# Pairing a minibinder with an exposed strand of ribosomal protein uL18

An exposed β-strand poses two chemical problems at once. Its backbone needs hydrogen-bond partners in register, while the surrounding side chains mix greasy patches with charges. Here the target is bacterial large ribosomal subunit protein uL18, possibly a single domain of it, and the binder has 91 residues.

Target sequence: MNVFRSNKNIYAQIIDDVEGVTLVSASTLDSAISDGNKTEQAAGVGKLVAERASEKNIKKVVFDRGGYLYHGRVQALADAARKSGLEF

Starting binder: QIIMRIWEEGDGPDGPPGRDAYIAPLSRRDNLWFRIERRGGRFFLRLEDARRPPEESILLAEAPSLEEAMRRAVAHARRYRAARLRALRAR

Computed backbone of the complex, before any changes:
């Protein structure tokens, strides 16, 4: 009987693809992320990365979600980022 | 252009104990994914085609840290997109 490793961290990056650099990032390892279930933590990451993007006057991004299973933690992160002002 | 990329950490149910892996998409159209695996204190960035067997994945970089491996993935994605743009202009 094994424990599945479904509680691993999630990272979000905002990247300037022309310059090849990360402009802002956030993850479940950030101290600003409150305790909660994995979906709530992913939403926190989405909110945090969107807030950090806003501080750098970044509003519009491209998010390619076609290959991801757009549910679970990825969906929670993306929905929270959009609710927090990031446009995609 | 400004891109949001999400990486999910996970070993999978069949992975060896203590192995860390991170995955993120590169191209929905071409079914390409990045995978970073930690082995022996180093990080290996691979390019995976979801339509092909996993043994056909391509090693793109070996890095001393996860951050550097992710940076190498960003650089590769830029080169990939530039090459795609050139191919579209040629035809």

Every structure and every claim about binding here is predicted by computation, not measured.

The binder's first strand starts out paired with the target's backbone from Asn9 to Asp17 and at Val62. Each step mutates the running best binder.

## Step 1: I6L and A77K

I6L with A77K comes out behind in the prediction. The binder's Ile6, in the first strand, sat against the target's Ile10, Phe63, Val74 and Leu77, while its helical Ala77 only grazed the target's Asp17. The variant cannot be placed reliably, and neither mutation can be singled out.

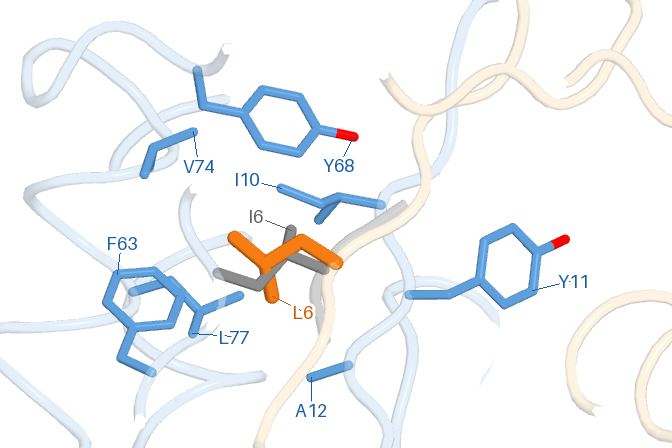
I6L near the target's Ile10, Phe63, Val74 and Leu77, with the old side chain gray, the new one orange and target residues blue. Dashes in these pictures mark polar contacts in a single prediction; a bond that most other predictions lack is treated as absent in the text.

## Step 2: I6S and E9Y

The predicted effect of I6S with E9Y is negative, and the binder's position becomes uncertain. Serine offers little to the hydrophobic patch, and tyrosine replaces a strand glutamate that hydrogen-bonded to the target's Asn9. Either could be responsible.

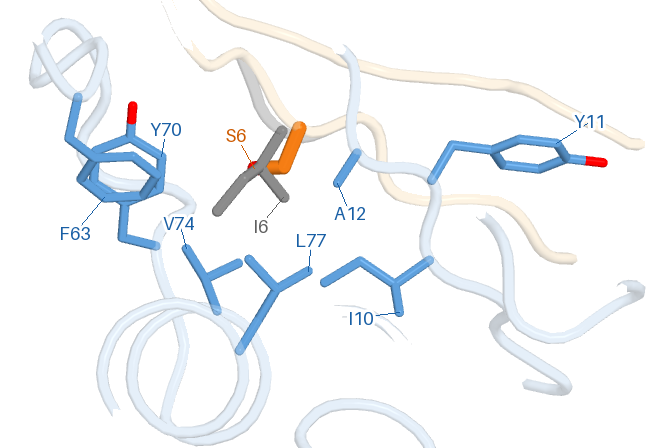
I6S with the target's Ile10, Phe63, Val74 and Leu77.

## Step 3: I3L

I3L scores above the starting design and becomes the running best. This first-strand position keeps its backbone bond to the target's Ile15 and its contact with Asp17. Leucine, branching farther from the backbone, also packs against the target's Ile15 and Val62. That may help, though contacts shift elsewhere too.

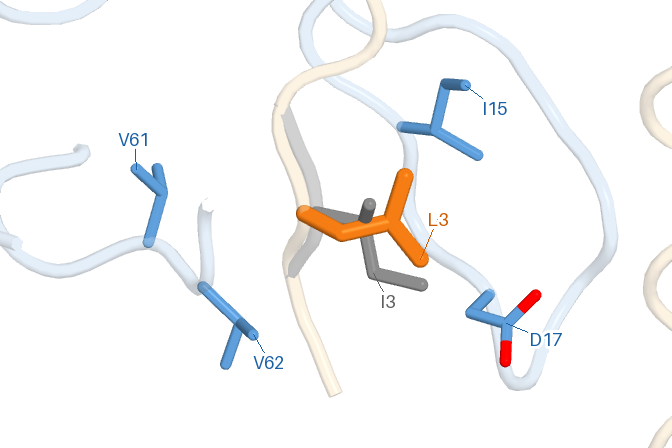
I3L among the target's Ile15, Asp17 and Val62.

## Step 4: E9K

E9K comes out far behind in the prediction, with no dependable binding arrangement. The binder's Glu9 lay against the target's Lys8 and hydrogen-bonded to Asn9. Lysine cannot accept hydrogen bonds as a carboxylate does, and it plausibly repels Lys8.

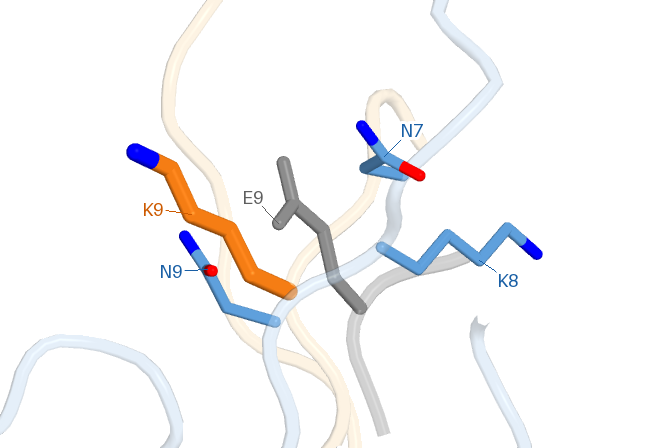
E9K beside the target's Asn7, Lys8 and Asn9.

## Step 5: M4I

M4I scores about level with the running best and is not kept. Both side chains touch the target's Ile14 and Phe63 from the first strand, with isoleucine trading Phe88 for Val61. This hydrophobic patch seems to accept either shape.

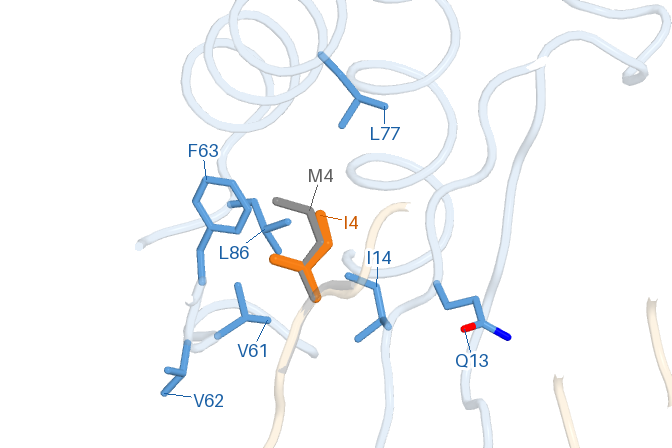
M4I with the target's Ile14, Val61 and Phe63.

## Step 6: Q1S and L3V

For Q1S with L3V, the predicted effect is strongly negative. The binder's terminal Gln1 made a backbone bond to the target's Asp17, and its Leu3 reached the target's Ile15, Asp17 and Val62. Both side chains shrink, but without a trustworthy model of the complex the cause stays open.

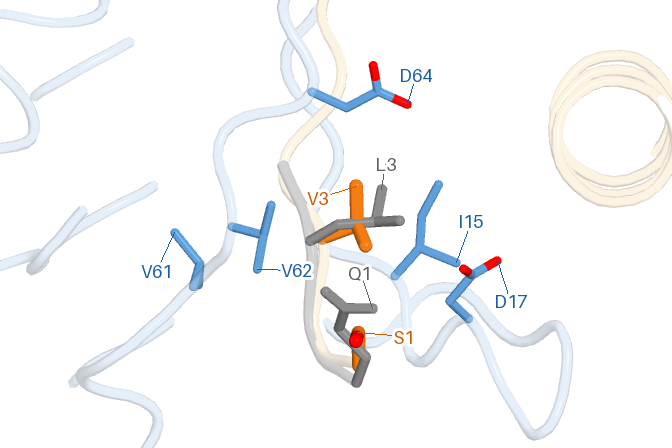
L3V and Q1S near the target's Ile15, Asp17 and Val62.

## Step 7: L3V and G10V

L3V with G10V comes out ahead in the prediction, and both are carried forward. Valine at position 3 keeps the backbone bond to the target's Ile15 but loses side-chain packing against Ile15 and Val62. Position 10 only brushes the target's Lys8, before and after.

The contacts do not explain the gain, although valine generally suits strands better than glycine does. L3V has now met opposite outcomes with different partners, so context matters.

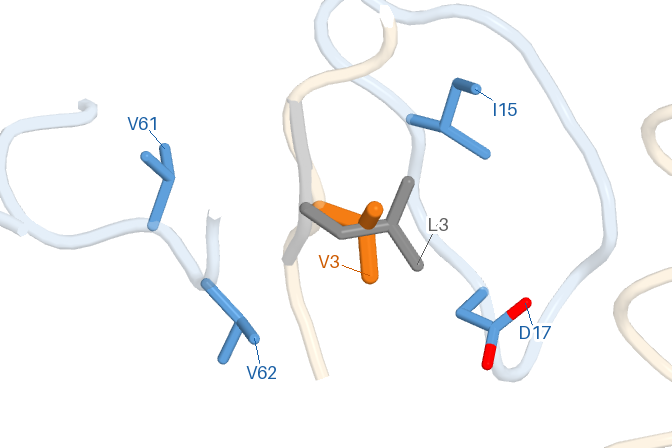
L3V with the target's Ile15, Asp17 and Val62.

## Step 8: I2K and M4Y

I2K with M4Y scores far below the running best and yields no reliable complex. The binder's Ile2 rested against the target's Asp16, Leu23 and Val61, and its Met4 against Ile14, Phe63 and Phe88. A charge and a bulky ring may both fit poorly on this largely nonpolar surface.

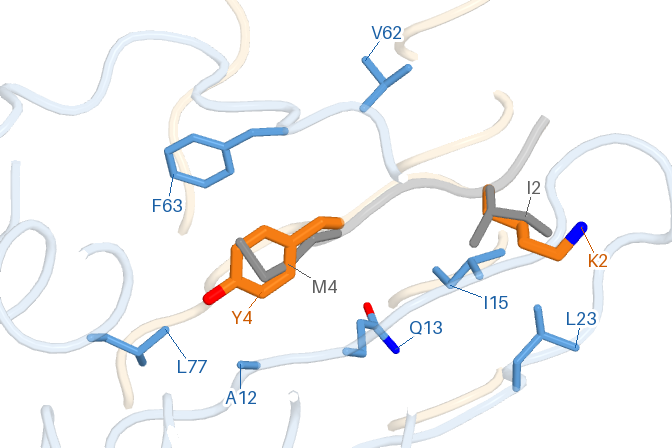
M4Y and I2K near the target's Leu23, Val62 and Phe63.

## Step 9: I2D and R81M

The prediction puts I2D with R81M far behind, leaving the binder's placement unresolved. Aspartate brings a negative charge to a greasy spot beside the target's Asp16. Methionine removes the salt bridge from the binder's helix to the target's Asp17. Their costs cannot be separated.

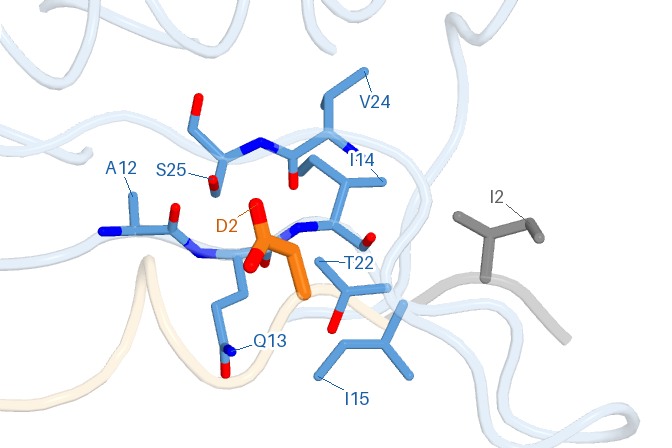
I2D, laid onto the earlier design's pose, with the target's Ile14, Ile15 and Thr22.

## Step 10: P25Y and R78Y

P25Y with R78Y has a large negative predicted effect. In the binder's second strand, Tyr25 keeps proline's contacts with the target's Gly67 and Tyr68, reaches Gly66 and hydrogen-bonds to the Gly67 backbone. In the helix, Tyr78 touches the target's Val18 but loses arginine's bond to that residue's backbone. New contacts alone do not ensure a better design.

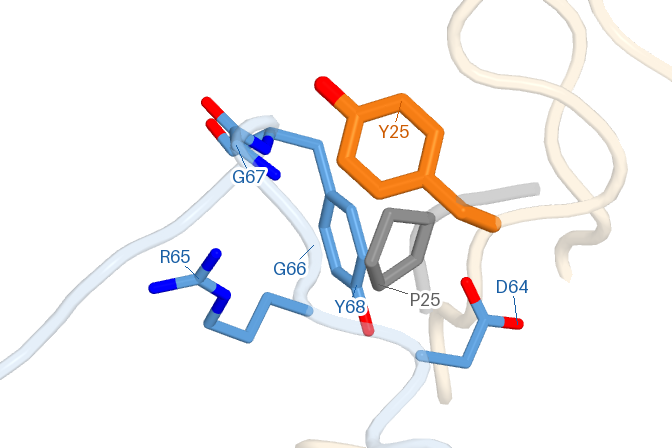
P25Y along the target's Gly66, Gly67 and Tyr68.

## Step 11: W7F

W7F scores below the running best. The first strand's backbone bond to the target's Tyr11 survives, but tryptophan's packing against Tyr11 and Gln13 disappears, as does the hydrogen bond to Gln13. Phenylalanine is smaller and has no ring NH, which probably explains the drop.

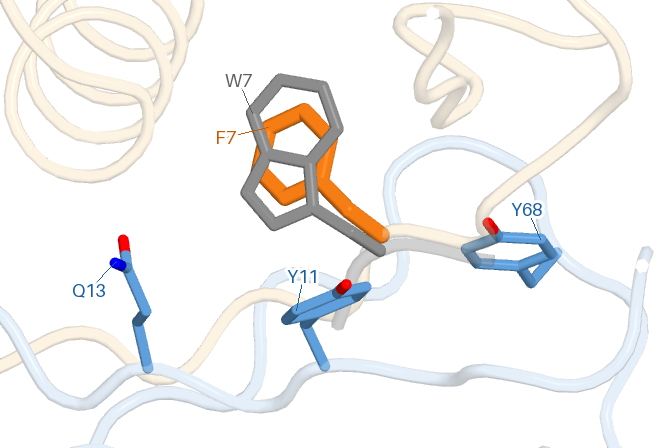
W7F beside the target's Tyr11 and Gln13.

## Step 12: I2Q

On its own, I2Q comes out far behind in the prediction. Glutamine keeps the backbone bond to the target's Val62 and the contact with Leu23, but trades Asp16 and Val61 for Ile58. New salt bridges from the binder to the target's Asp64 do not compensate. Together with the lysine and aspartate variants, this suggests that position 2 needs a hydrophobic side chain.

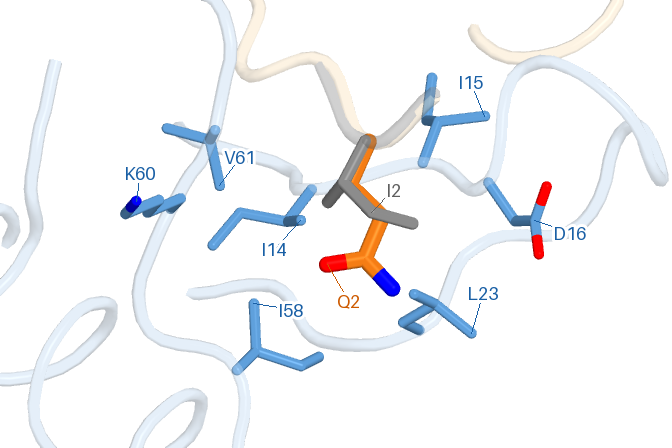
I2Q among the target's Asp16, Leu23, Ile58 and Val61.

## Step 13: Q1S, P17E, W33L and L85E

The combined predicted effect of Q1S, P17E, W33L and L85E is positive, and all four join the running best. The binder's Ser1 keeps the backbone bond to the target's Asp17. Its Leu33, in the third strand, skims the target's Tyr68 and Leu69 where tryptophan skimmed Gly67. Binder positions 17 and 85, in a loop and the helix, make no lasting contact. Nothing here clearly accounts for the gain.

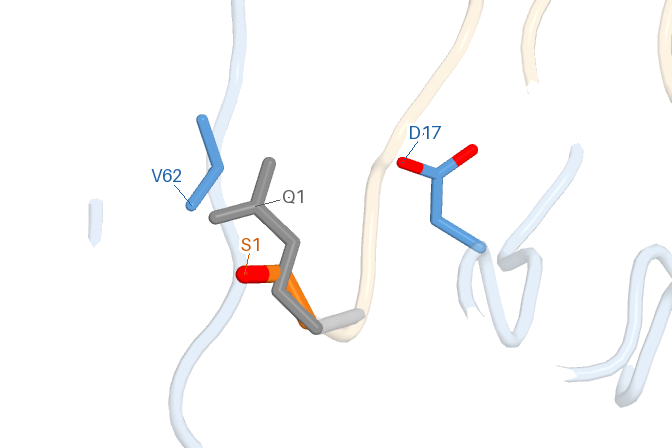
Q1S with the target's Asp17 and Val62.

## Step 14: E8W

E8W scores far below the running best. The binder's Glu8, in the first strand, formed a salt bridge with the target's Arg73. Tryptophan touches the target's Phe4, Ile10, Arg73 and Val74 but cannot pair with the charge. The binder's Ile6 also loses the target's Val74, so bulk may add to the cost.

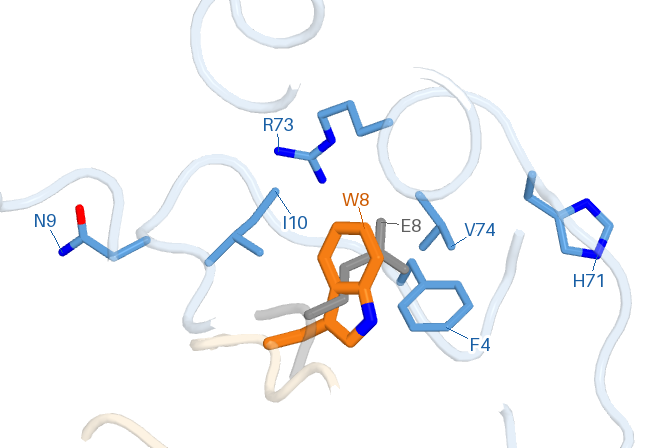
E8W among the target's Phe4, Ile10, Arg73 and Val74.

## Step 15: S1E, V3L, R5F and D20E

Together, S1E, V3L, R5F and D20E come out far behind in the prediction. The binder's Glu1 puts a like charge beside the target's Asp17, and its Phe5 loses arginine's packing against the target's Ile15. Leucine at position 3 regains the target's Val62, while position 20 makes no consistent contact. The first two changes are plausible culprits, but neither is isolated.

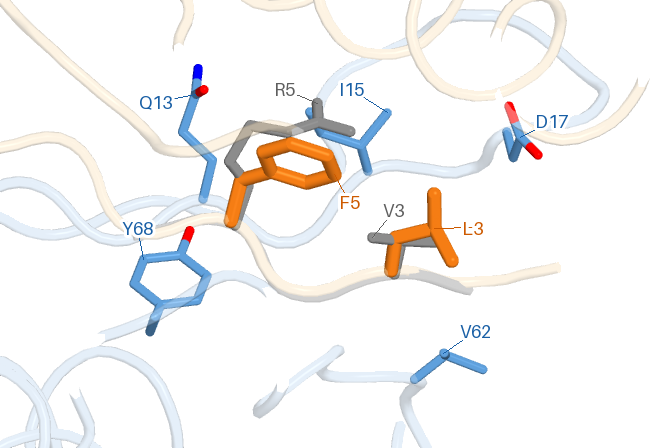
V3L and R5F near the target's Gln13, Ile15, Asp17 and Val62.

## Step 16: V3I and I6L

The predicted effect of V3I with I6L is sharply negative. The binder's Ile3 touches the target's Ile15 instead of Asp17. Its Leu6 exchanges the target's Ile10 for Ala12, keeping Phe63, Val74 and Leu77. Both variants containing I6L fall behind, hinting that this patch prefers isoleucine's branching, though I6L is never tested alone.

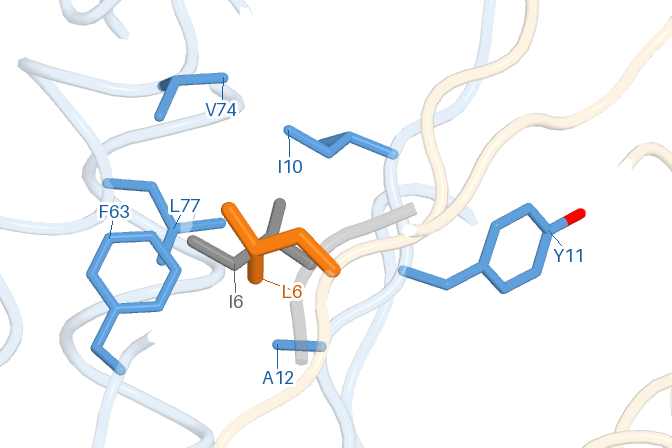
I6L with the target's Ile10, Ala12, Phe63, Val74 and Leu77.

## Step 17: Y22T

Y22T scores above the running best and is kept. In the binder's second strand, tyrosine made only glancing contact with the target's Asn9, whereas threonine nestles against the target's Tyr11. The binder's Glu9 also moves a hydrogen bond from Asn9 to Tyr11. The smaller side chain may let the binder close around that ring.

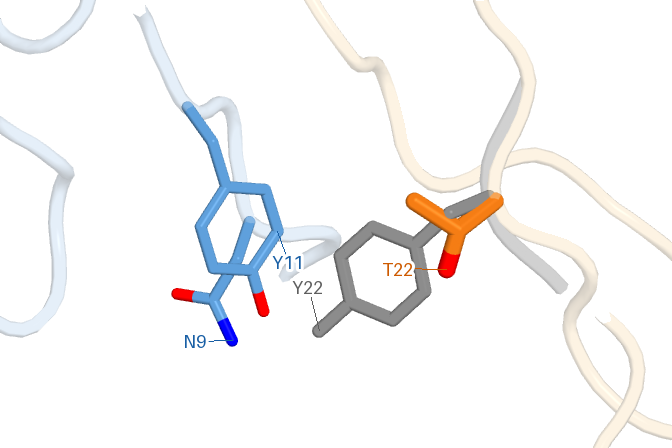
Y22T near the target's Asn9 and Tyr11.

## What this target wants from a binder

The best design overall carries Q1S, I3V, G10V, P17E, Y22T, W33L and L85E. It scores far above the start, with a confidently predicted interface.

Final binder: SIVMRIWEEVDGPDGPEGRDATIAPLSRRDNLLFRIERRGGRFFLRLEDARRPPEESILLAEAPSLEEAMRRAVAHARRYRAARERALRAR

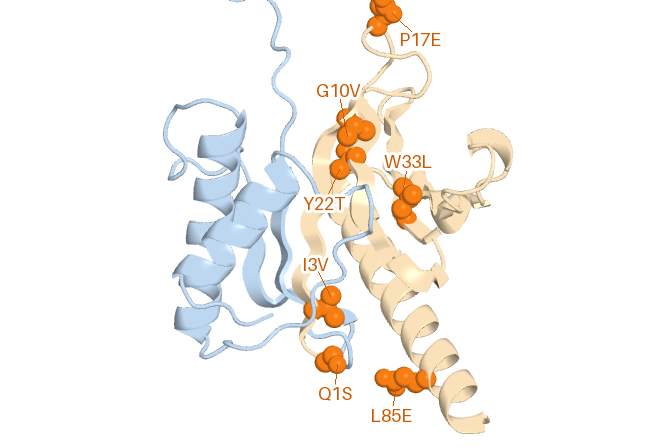
The final complex, with the target pale blue, the binder pale orange and side chains that differ from the start as orange spheres.

The predictions favor a backbone-paired first strand whose positions 2, 4 and 6 present aliphatic side chains. Ile2 meets the target's Leu23 and Val61, Met4 (or isoleucine) meets Ile14 and Phe63, and Ile6 meets Ile10, Phe63, Val74 and Leu77. At binder position 3, the preferred aliphatic residue depends on context.

Around this core, they favor the binder's Trp7 against the target's Tyr11 and Gln13, with its Thr22 also beside Tyr11. The binder's Glu8 and Glu9 suit the target's Arg73 and Lys8, respectively. Its Arg78 and Arg81 hold the target's Val18 backbone and Asp17, though neither is tested alone.

The predictions argue against polar or charged residues at binder position 2, a smaller ring at 7, a bulky aromatic in place of the salt bridge at 8, and a positive charge at 9.